Designing a minibinder against YtxJ

The target is the bacillithiol system redox-active protein YtxJ, from Bacillales.

Target sequence: MVNRISTIQQFDELLSSNEKFIFLKHSTTCPISHAAYTEFLAFDSAYENIPLYYLQVQDDRELSNYIADKTSIKHESPQLFIFENGKAVFNTSHFSIKKDSIENAFLNK

Starting binder sequence: DKQEFEEYKKLYKELVKIIEKLQKEIENYNPSSEELKKEVKDVKIDTAYMVNADIDYSKVELDDIKEMYEIPLELVEMMENLLKKLKNQ

Every structure and outcome here is a computed prediction, not a laboratory measurement.

The first step makes two substitutions in the binder, Y49S in helix 2 and L75I in helix 3. Y49 lies against target H34 and A35 and hydrogen-bonds to target T38, while L75 touches target F95. The variant ranks far lower than its parent, the starting design, which is kept. It cannot be placed on the target with confidence. Losing the aromatic ring or reshaping the leucine could each be responsible.

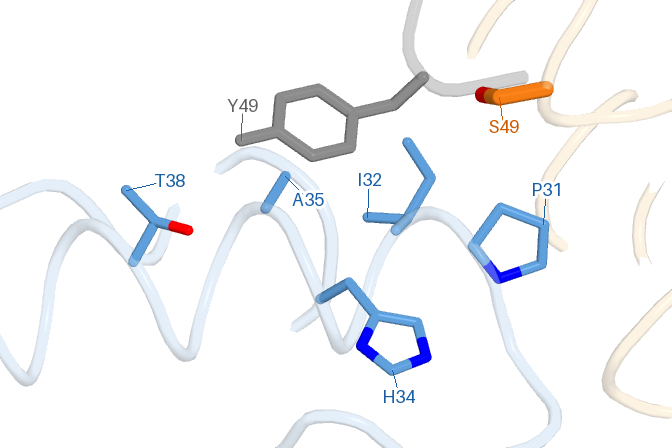
Y49S overlaid on the parent's pose near target P31, I32, H34, A35 and T38, with the old side chain gray, the new one orange and target residues blue. Only one of the repeated predictions is pictured each time, with dashes for its possible hydrogen bonds; the discussion ignores those that don't recur across predictions.

Next come D46V and L75F. Both original residues touch target F95, and D46, in helix 2, also forms a salt bridge with target K98. Predicted affinity decreases. Both new side chains still reach F95, but the K98 bridge disappears, as does one between binder K38 and target D100. The cost may lie in lost charge pairing or in the bulkier ring.

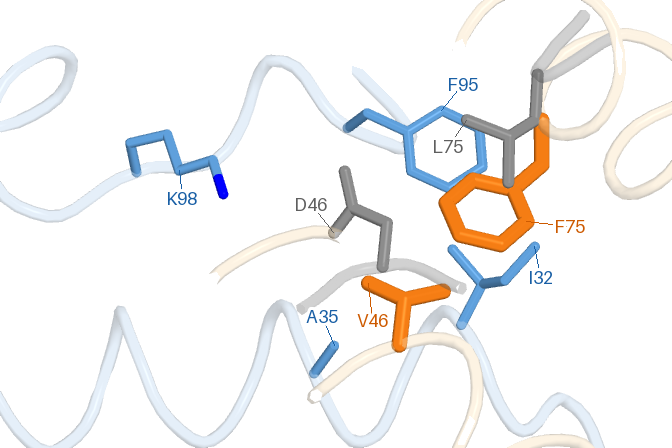
D46V and L75F beside target I32, A35, F95 and K98.

Y49R is then combined with E67S and I71S in helix 3. Y49 meets target H34, A35 and T38, E67 meets target E76 and S77, and I71 nestles against target I32, H94 and F95. The modelled interface deteriorates. R49 retains only A35, and although both serines make hydrogen bonds, S71 no longer reaches F95. Those bonds probably fail to repay the lost nonpolar contact.

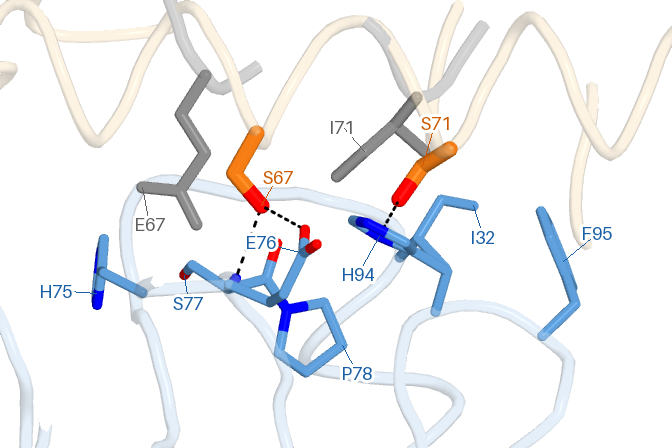
I71S and E67S near target I32, E76, S77, H94 and F95.

In helix 2, K38M replaces the lysine paired with target D100, and Y49I replaces the ring lying on target H34 and A35. This variant is expected to be a much weaker binder. M38 makes no lasting contact, and I49 touches target P31 and I32 instead. Binder E67 also trades its bond to the target S77 backbone for a salt bridge with target R61, suggesting a wider disturbance of the fit.

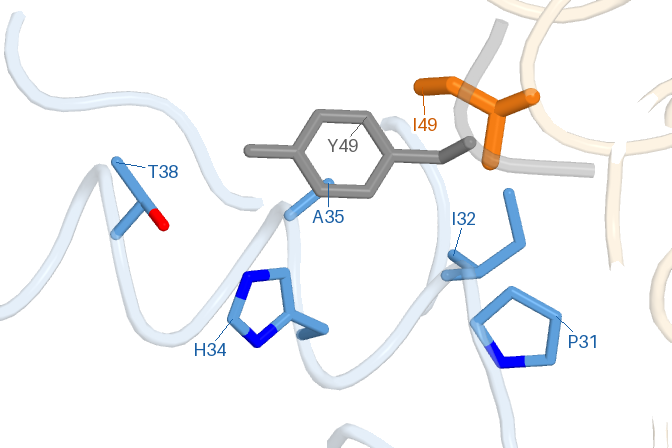
Y49I near target P31, I32, H34, A35 and T38.

The following step combines K38T, D46N and E74K. K38 and D46 pair with target D100 and K98 respectively, while E74, in helix 3, hydrogen-bonds to target H94 and touches target F95. The set is predicted to be neutral and is not kept. T38 loses contact, N46 rests on target I32 and F95, and K74 bonds to H94 while pairing with target E76. Binder D42 takes over K98, so new salt bridges may offset the lost ones.

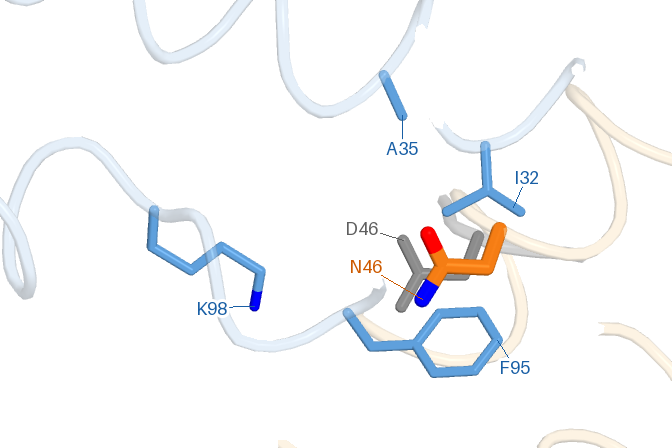
D46N beside target I32, A35, F95 and K98.

D64Q and I71F both alter helix 3. D64 hydrogen-bonds to target Q58 and pairs with target R61, and I71 sits among target I32, H94 and F95. Predicted affinity decreases sharply, and no reliable bound arrangement emerges. The phenyl ring may be too large for its site, though the lost charge could also matter.

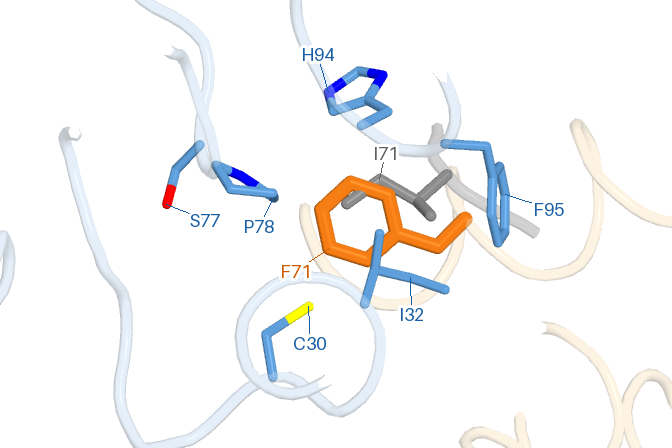
I71F among target C30, I32, S77, P78, H94 and F95.

D46A, I55R and D64L arrive together. The two aspartates form salt bridges with target K98 and R61, and I55, in a binder loop, leans on target P31. The design ranks far lower, and its position on the target is uncertain. Removing two acids and adding an arginine plausibly suits these positive target residues poorly, but no single substitution can be blamed.

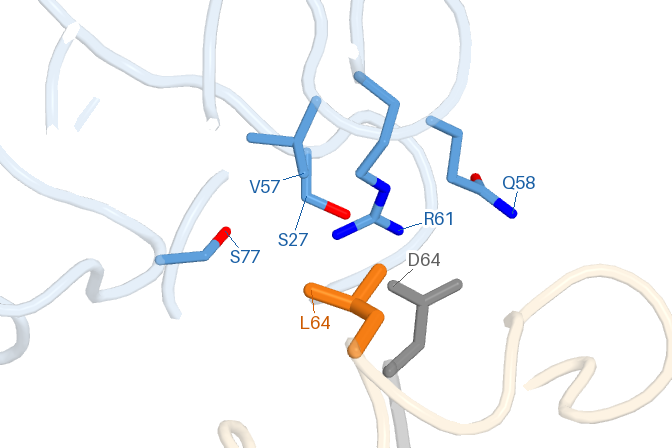
D64L near target S27, V57, Q58, R61 and S77.

L75V, on its own, shortens a helix 3 residue that touches target F95. It is predicted to be strongly deleterious, leaving no dependable model of the complex. Valine may fall short of F95, and its branching next to the backbone is less favorable in a helix. Isoleucine shares that branching, so L75I may have contributed in the first step.

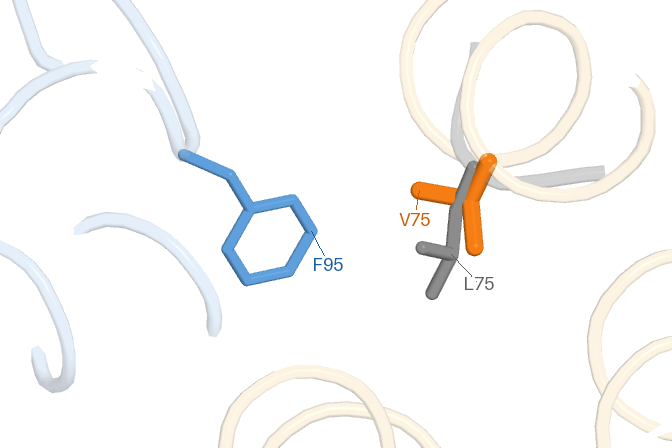
L75V beside target F95.

I55M changes the loop residue resting on target P31, while M68S changes a helix 3 residue that only grazes target T29. The pair is expected to give a weaker binder. M55 leaves P31 and merely brushes T29, and S68 has no persistent partner. Reduced nonpolar cover over this stretch of the target is a likely cause.

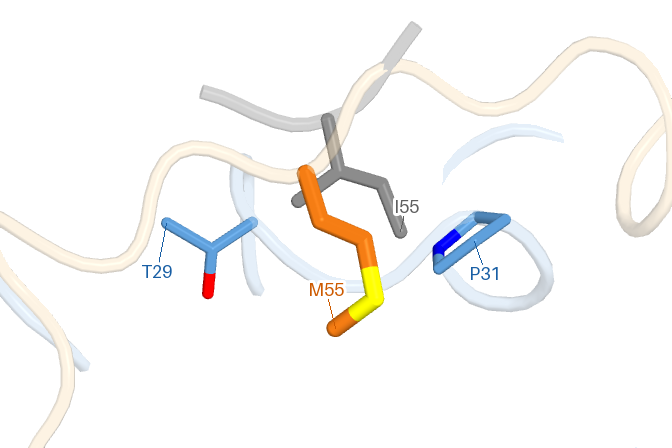
I55M near target T29 and P31.

K38E reverses the charge of the residue that pairs with target D100. The modelled interface deteriorates, with E38 finding no stable contact. Since the set containing K38T lost the same bridge at no net cost, placing an acid near D100 may matter more than losing the lysine.

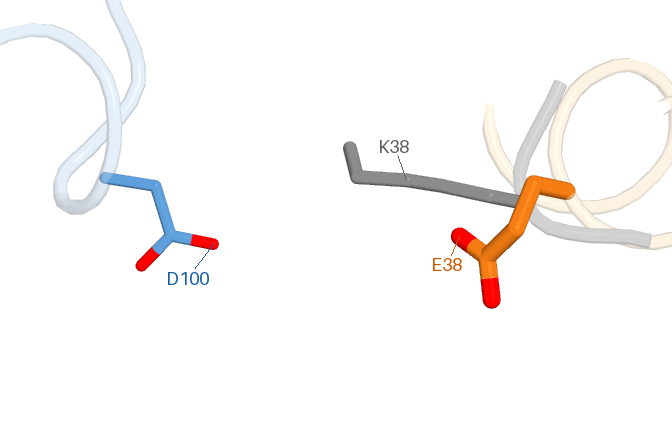
K38E and target D100.

Still working from the starting design, the next step makes D46Y and E61L. D46 touches target F95 and pairs with target K98, while loop residue E61 pairs with target R61. Predicted affinity increases, and this variant becomes the parent. Y46 spreads over target I32, A35 and F95 and hydrogen-bonds to K98, L61 lies along R61, and binder D42 pairs with K98. Binder K38 loses its bridge to target D100. Added nonpolar burial may outweigh the lost salt bridges, although the two substitutions cannot be credited separately.

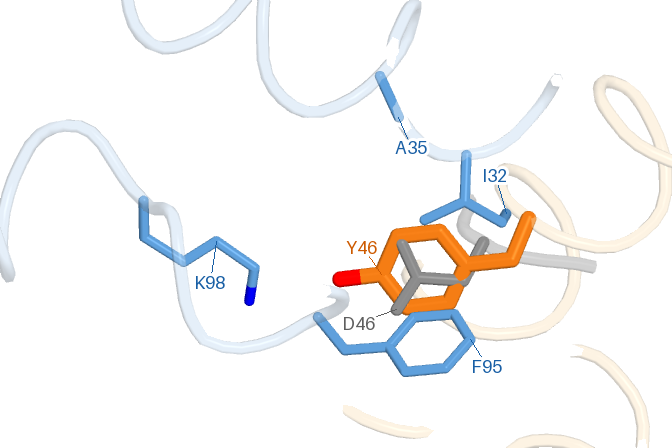
D46Y beside target I32, A35, F95 and K98.

I71Y puts an aromatic ring in place of the isoleucine that contacts target I32, H94 and F95. It ranks far below the new parent. Y71 reaches target C30 and bonds to the target S77 backbone, but gives up F95, while binder Y46 loses I32. As with I71F, the ring probably crowds a site better shaped for isoleucine.

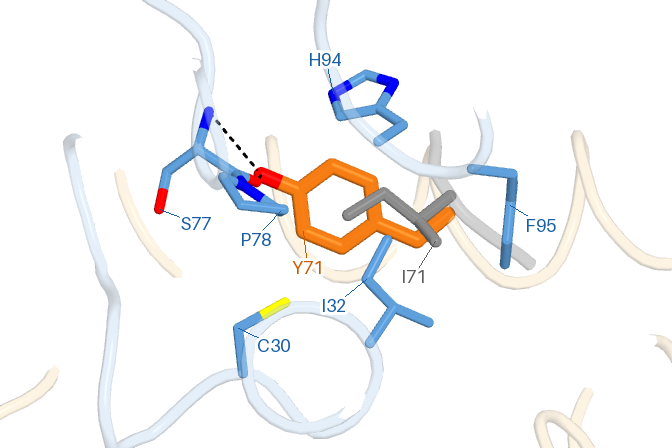
I71Y among target C30, I32, S77, P78, H94 and F95.

M50L alters a helix 2 residue that, in this parent, covers target P31 and I32. Predicted affinity is essentially unchanged, and methionine stays. Leucine touches the same two residues, suggesting that either medium-sized nonpolar side chain can serve.

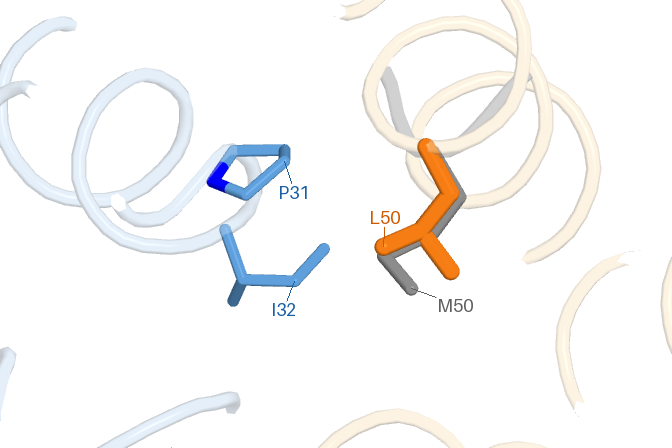
M50L beside target P31 and I32.

M50Q is tried with K59H and E74K. M50 covers target P31 and I32, loop residue K59 skims target T29, Q58, D59 and R61, and E74 contacts target H94 and F95. The modelled interface deteriorates greatly. Q50 keeps its neighbors, H59 remains peripheral, and K74 loses the H94 hydrogen bond and almost all contact. E74K was tolerated in an earlier combination, so the polar amide on a nonpolar patch is a reasonable suspect, though it is not tested alone.

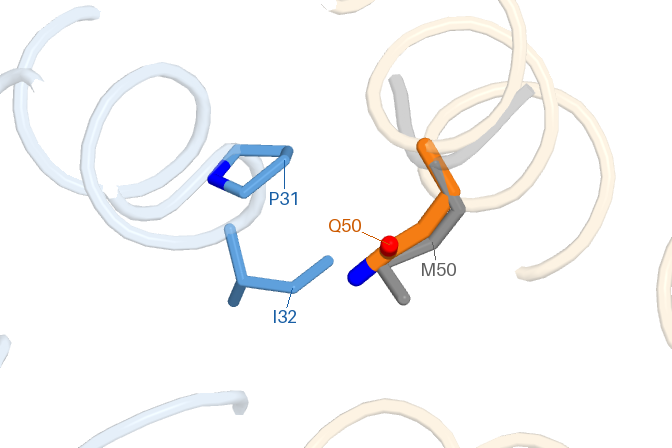
M50Q beside target P31 and I32.

P72A replaces a helix 3 proline that has no consistent contact with the target. It is predicted to be beneficial and is carried forward. A72 makes no steady contact either, but target H94 now hydrogen-bonds to binder E67 instead of binder E74. Direct contacts do not explain the gain. Proline disrupts a helix's backbone hydrogen bonding, so alanine may steady the helix that presents the binding residues.

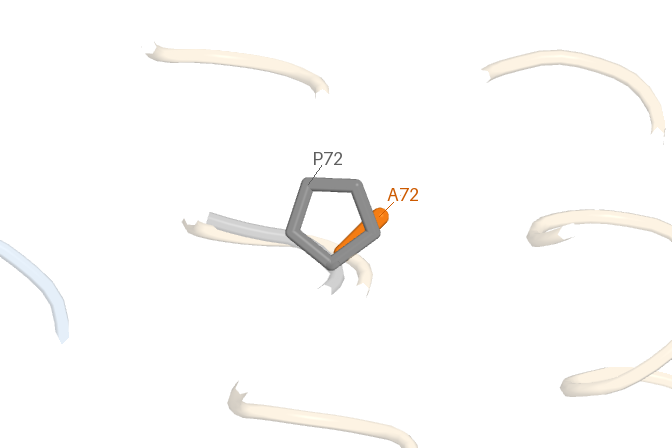
P72A, with no target residue close enough to be drawn.

Y46N swaps the ring that now rests on target I32, A35 and F95 for a small amide. The variant ranks about level with the parent, which keeps its tyrosine. N46 still touches I32 and F95. The ring therefore seems dispensable here, which cautions against attributing the earlier gain to D46Y alone.

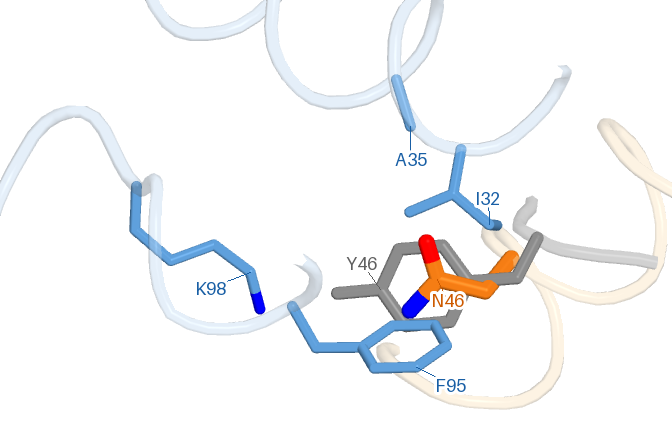
Y46N beside target I32, A35, F95 and K98.

Y49H is paired with A53V. Y49 lies across target P31, H34 and A35 and bonds to target T38, while loop residue A53 touches P31. The pair is predicted to be neutral and is not adopted. H49 preserves the ring's packing without the T38 bond, and V53 adds contact with H34. A flat ring may matter more than the hydroxyl, unless valine is masking a loss.

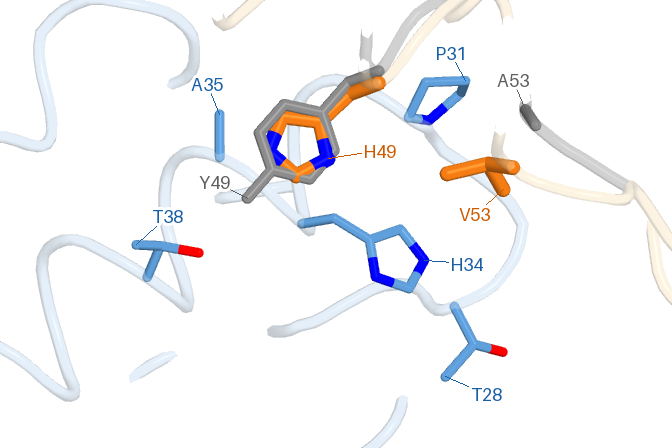
Y49H and A53V near target T28, P31, H34, A35 and T38.

I71E introduces a charge where isoleucine meets target I32, H94 and F95. The result is expected to be a far weaker binder. E71 keeps I32 and H94, even hydrogen-bonding to the latter, but loses F95. That bond is unlikely to repay the cost of stripping water from a carboxylate in such nonpolar surroundings.

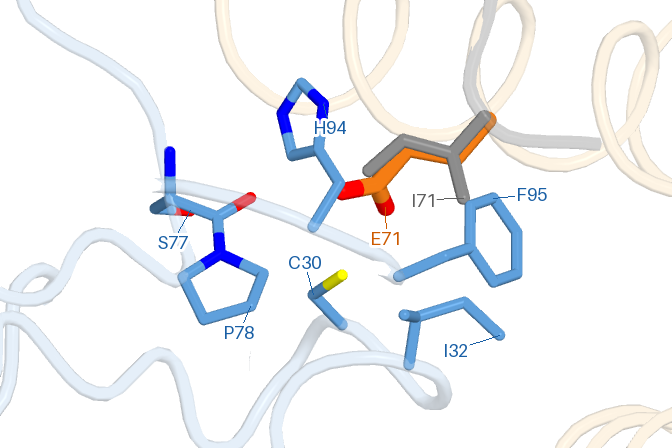
I71E among target C30, I32, S77, P78, H94 and F95.

Another step combines Y57W in the loop with M68H and K84E in helix 3. Of the old residues, only M68 has a steady target contact, with C30. The modelled interface improves, and all three substitutions are kept. H68 rests on target T29 and C30 and hydrogen-bonds to both the side chain and backbone of T29, while W57 and E84 make no lasting contact. Binder E67 and E74 gain bonds to target S77 and H94 respectively. Histidine's polar ring offers a plausible explanation, but the other two substitutions could act through the binder's fold.

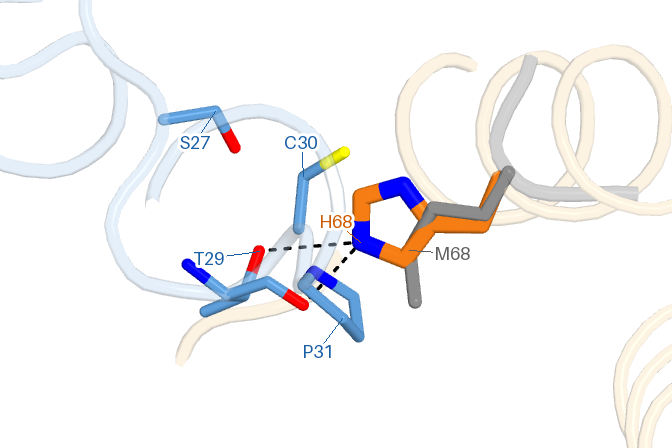
M68H near target S27, T29, C30 and P31.

This variant is the best design overall. It carries D46Y, Y57W, E61L, M68H, P72A and K84E, ranks far higher than the starting design, and has a confidently predicted interface.

Final binder sequence: DKQEFEEYKKLYKELVKIIEKLQKEIENYNPSSEELKKEVKDVKIYTAYMVNADIDWSKVLLDDIKEHYEIALELVEMMENLLEKLKNQ

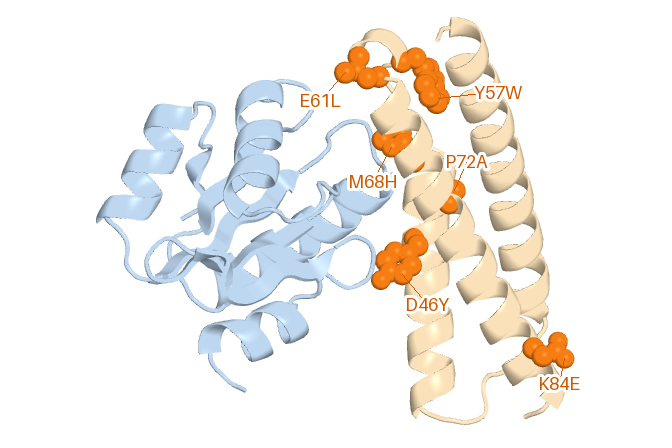
The final complex, with the target pale blue, the binder pale orange and side chains that differ from the start shown as orange spheres.

Against this target, the predictions favor a closely fitted nonpolar core over target P31, I32 and F95. The clearest preferences are isoleucine at binder position 71, where tyrosine and glutamate are each strongly disfavored, and leucine over valine at 75. Binder position 49 appears to suit a flat ring against target H34 and A35, position 50 accepts methionine or leucine, and position 46 accepts tyrosine or asparagine. Isoleucine at binder position 55 also seems worth keeping beside target P31.

Around that core, the favored design places binder H68 against target T29, binder L61 and D64 against target R61, binder E67 and E74 around target S77 and H94, and binder D42 opposite target K98, although none of these is tested in isolation. The predictions also favor avoiding proline at binder position 72 and glutamate at 38, and preserving the core's shape even when a substitution offers an extra hydrogen bond.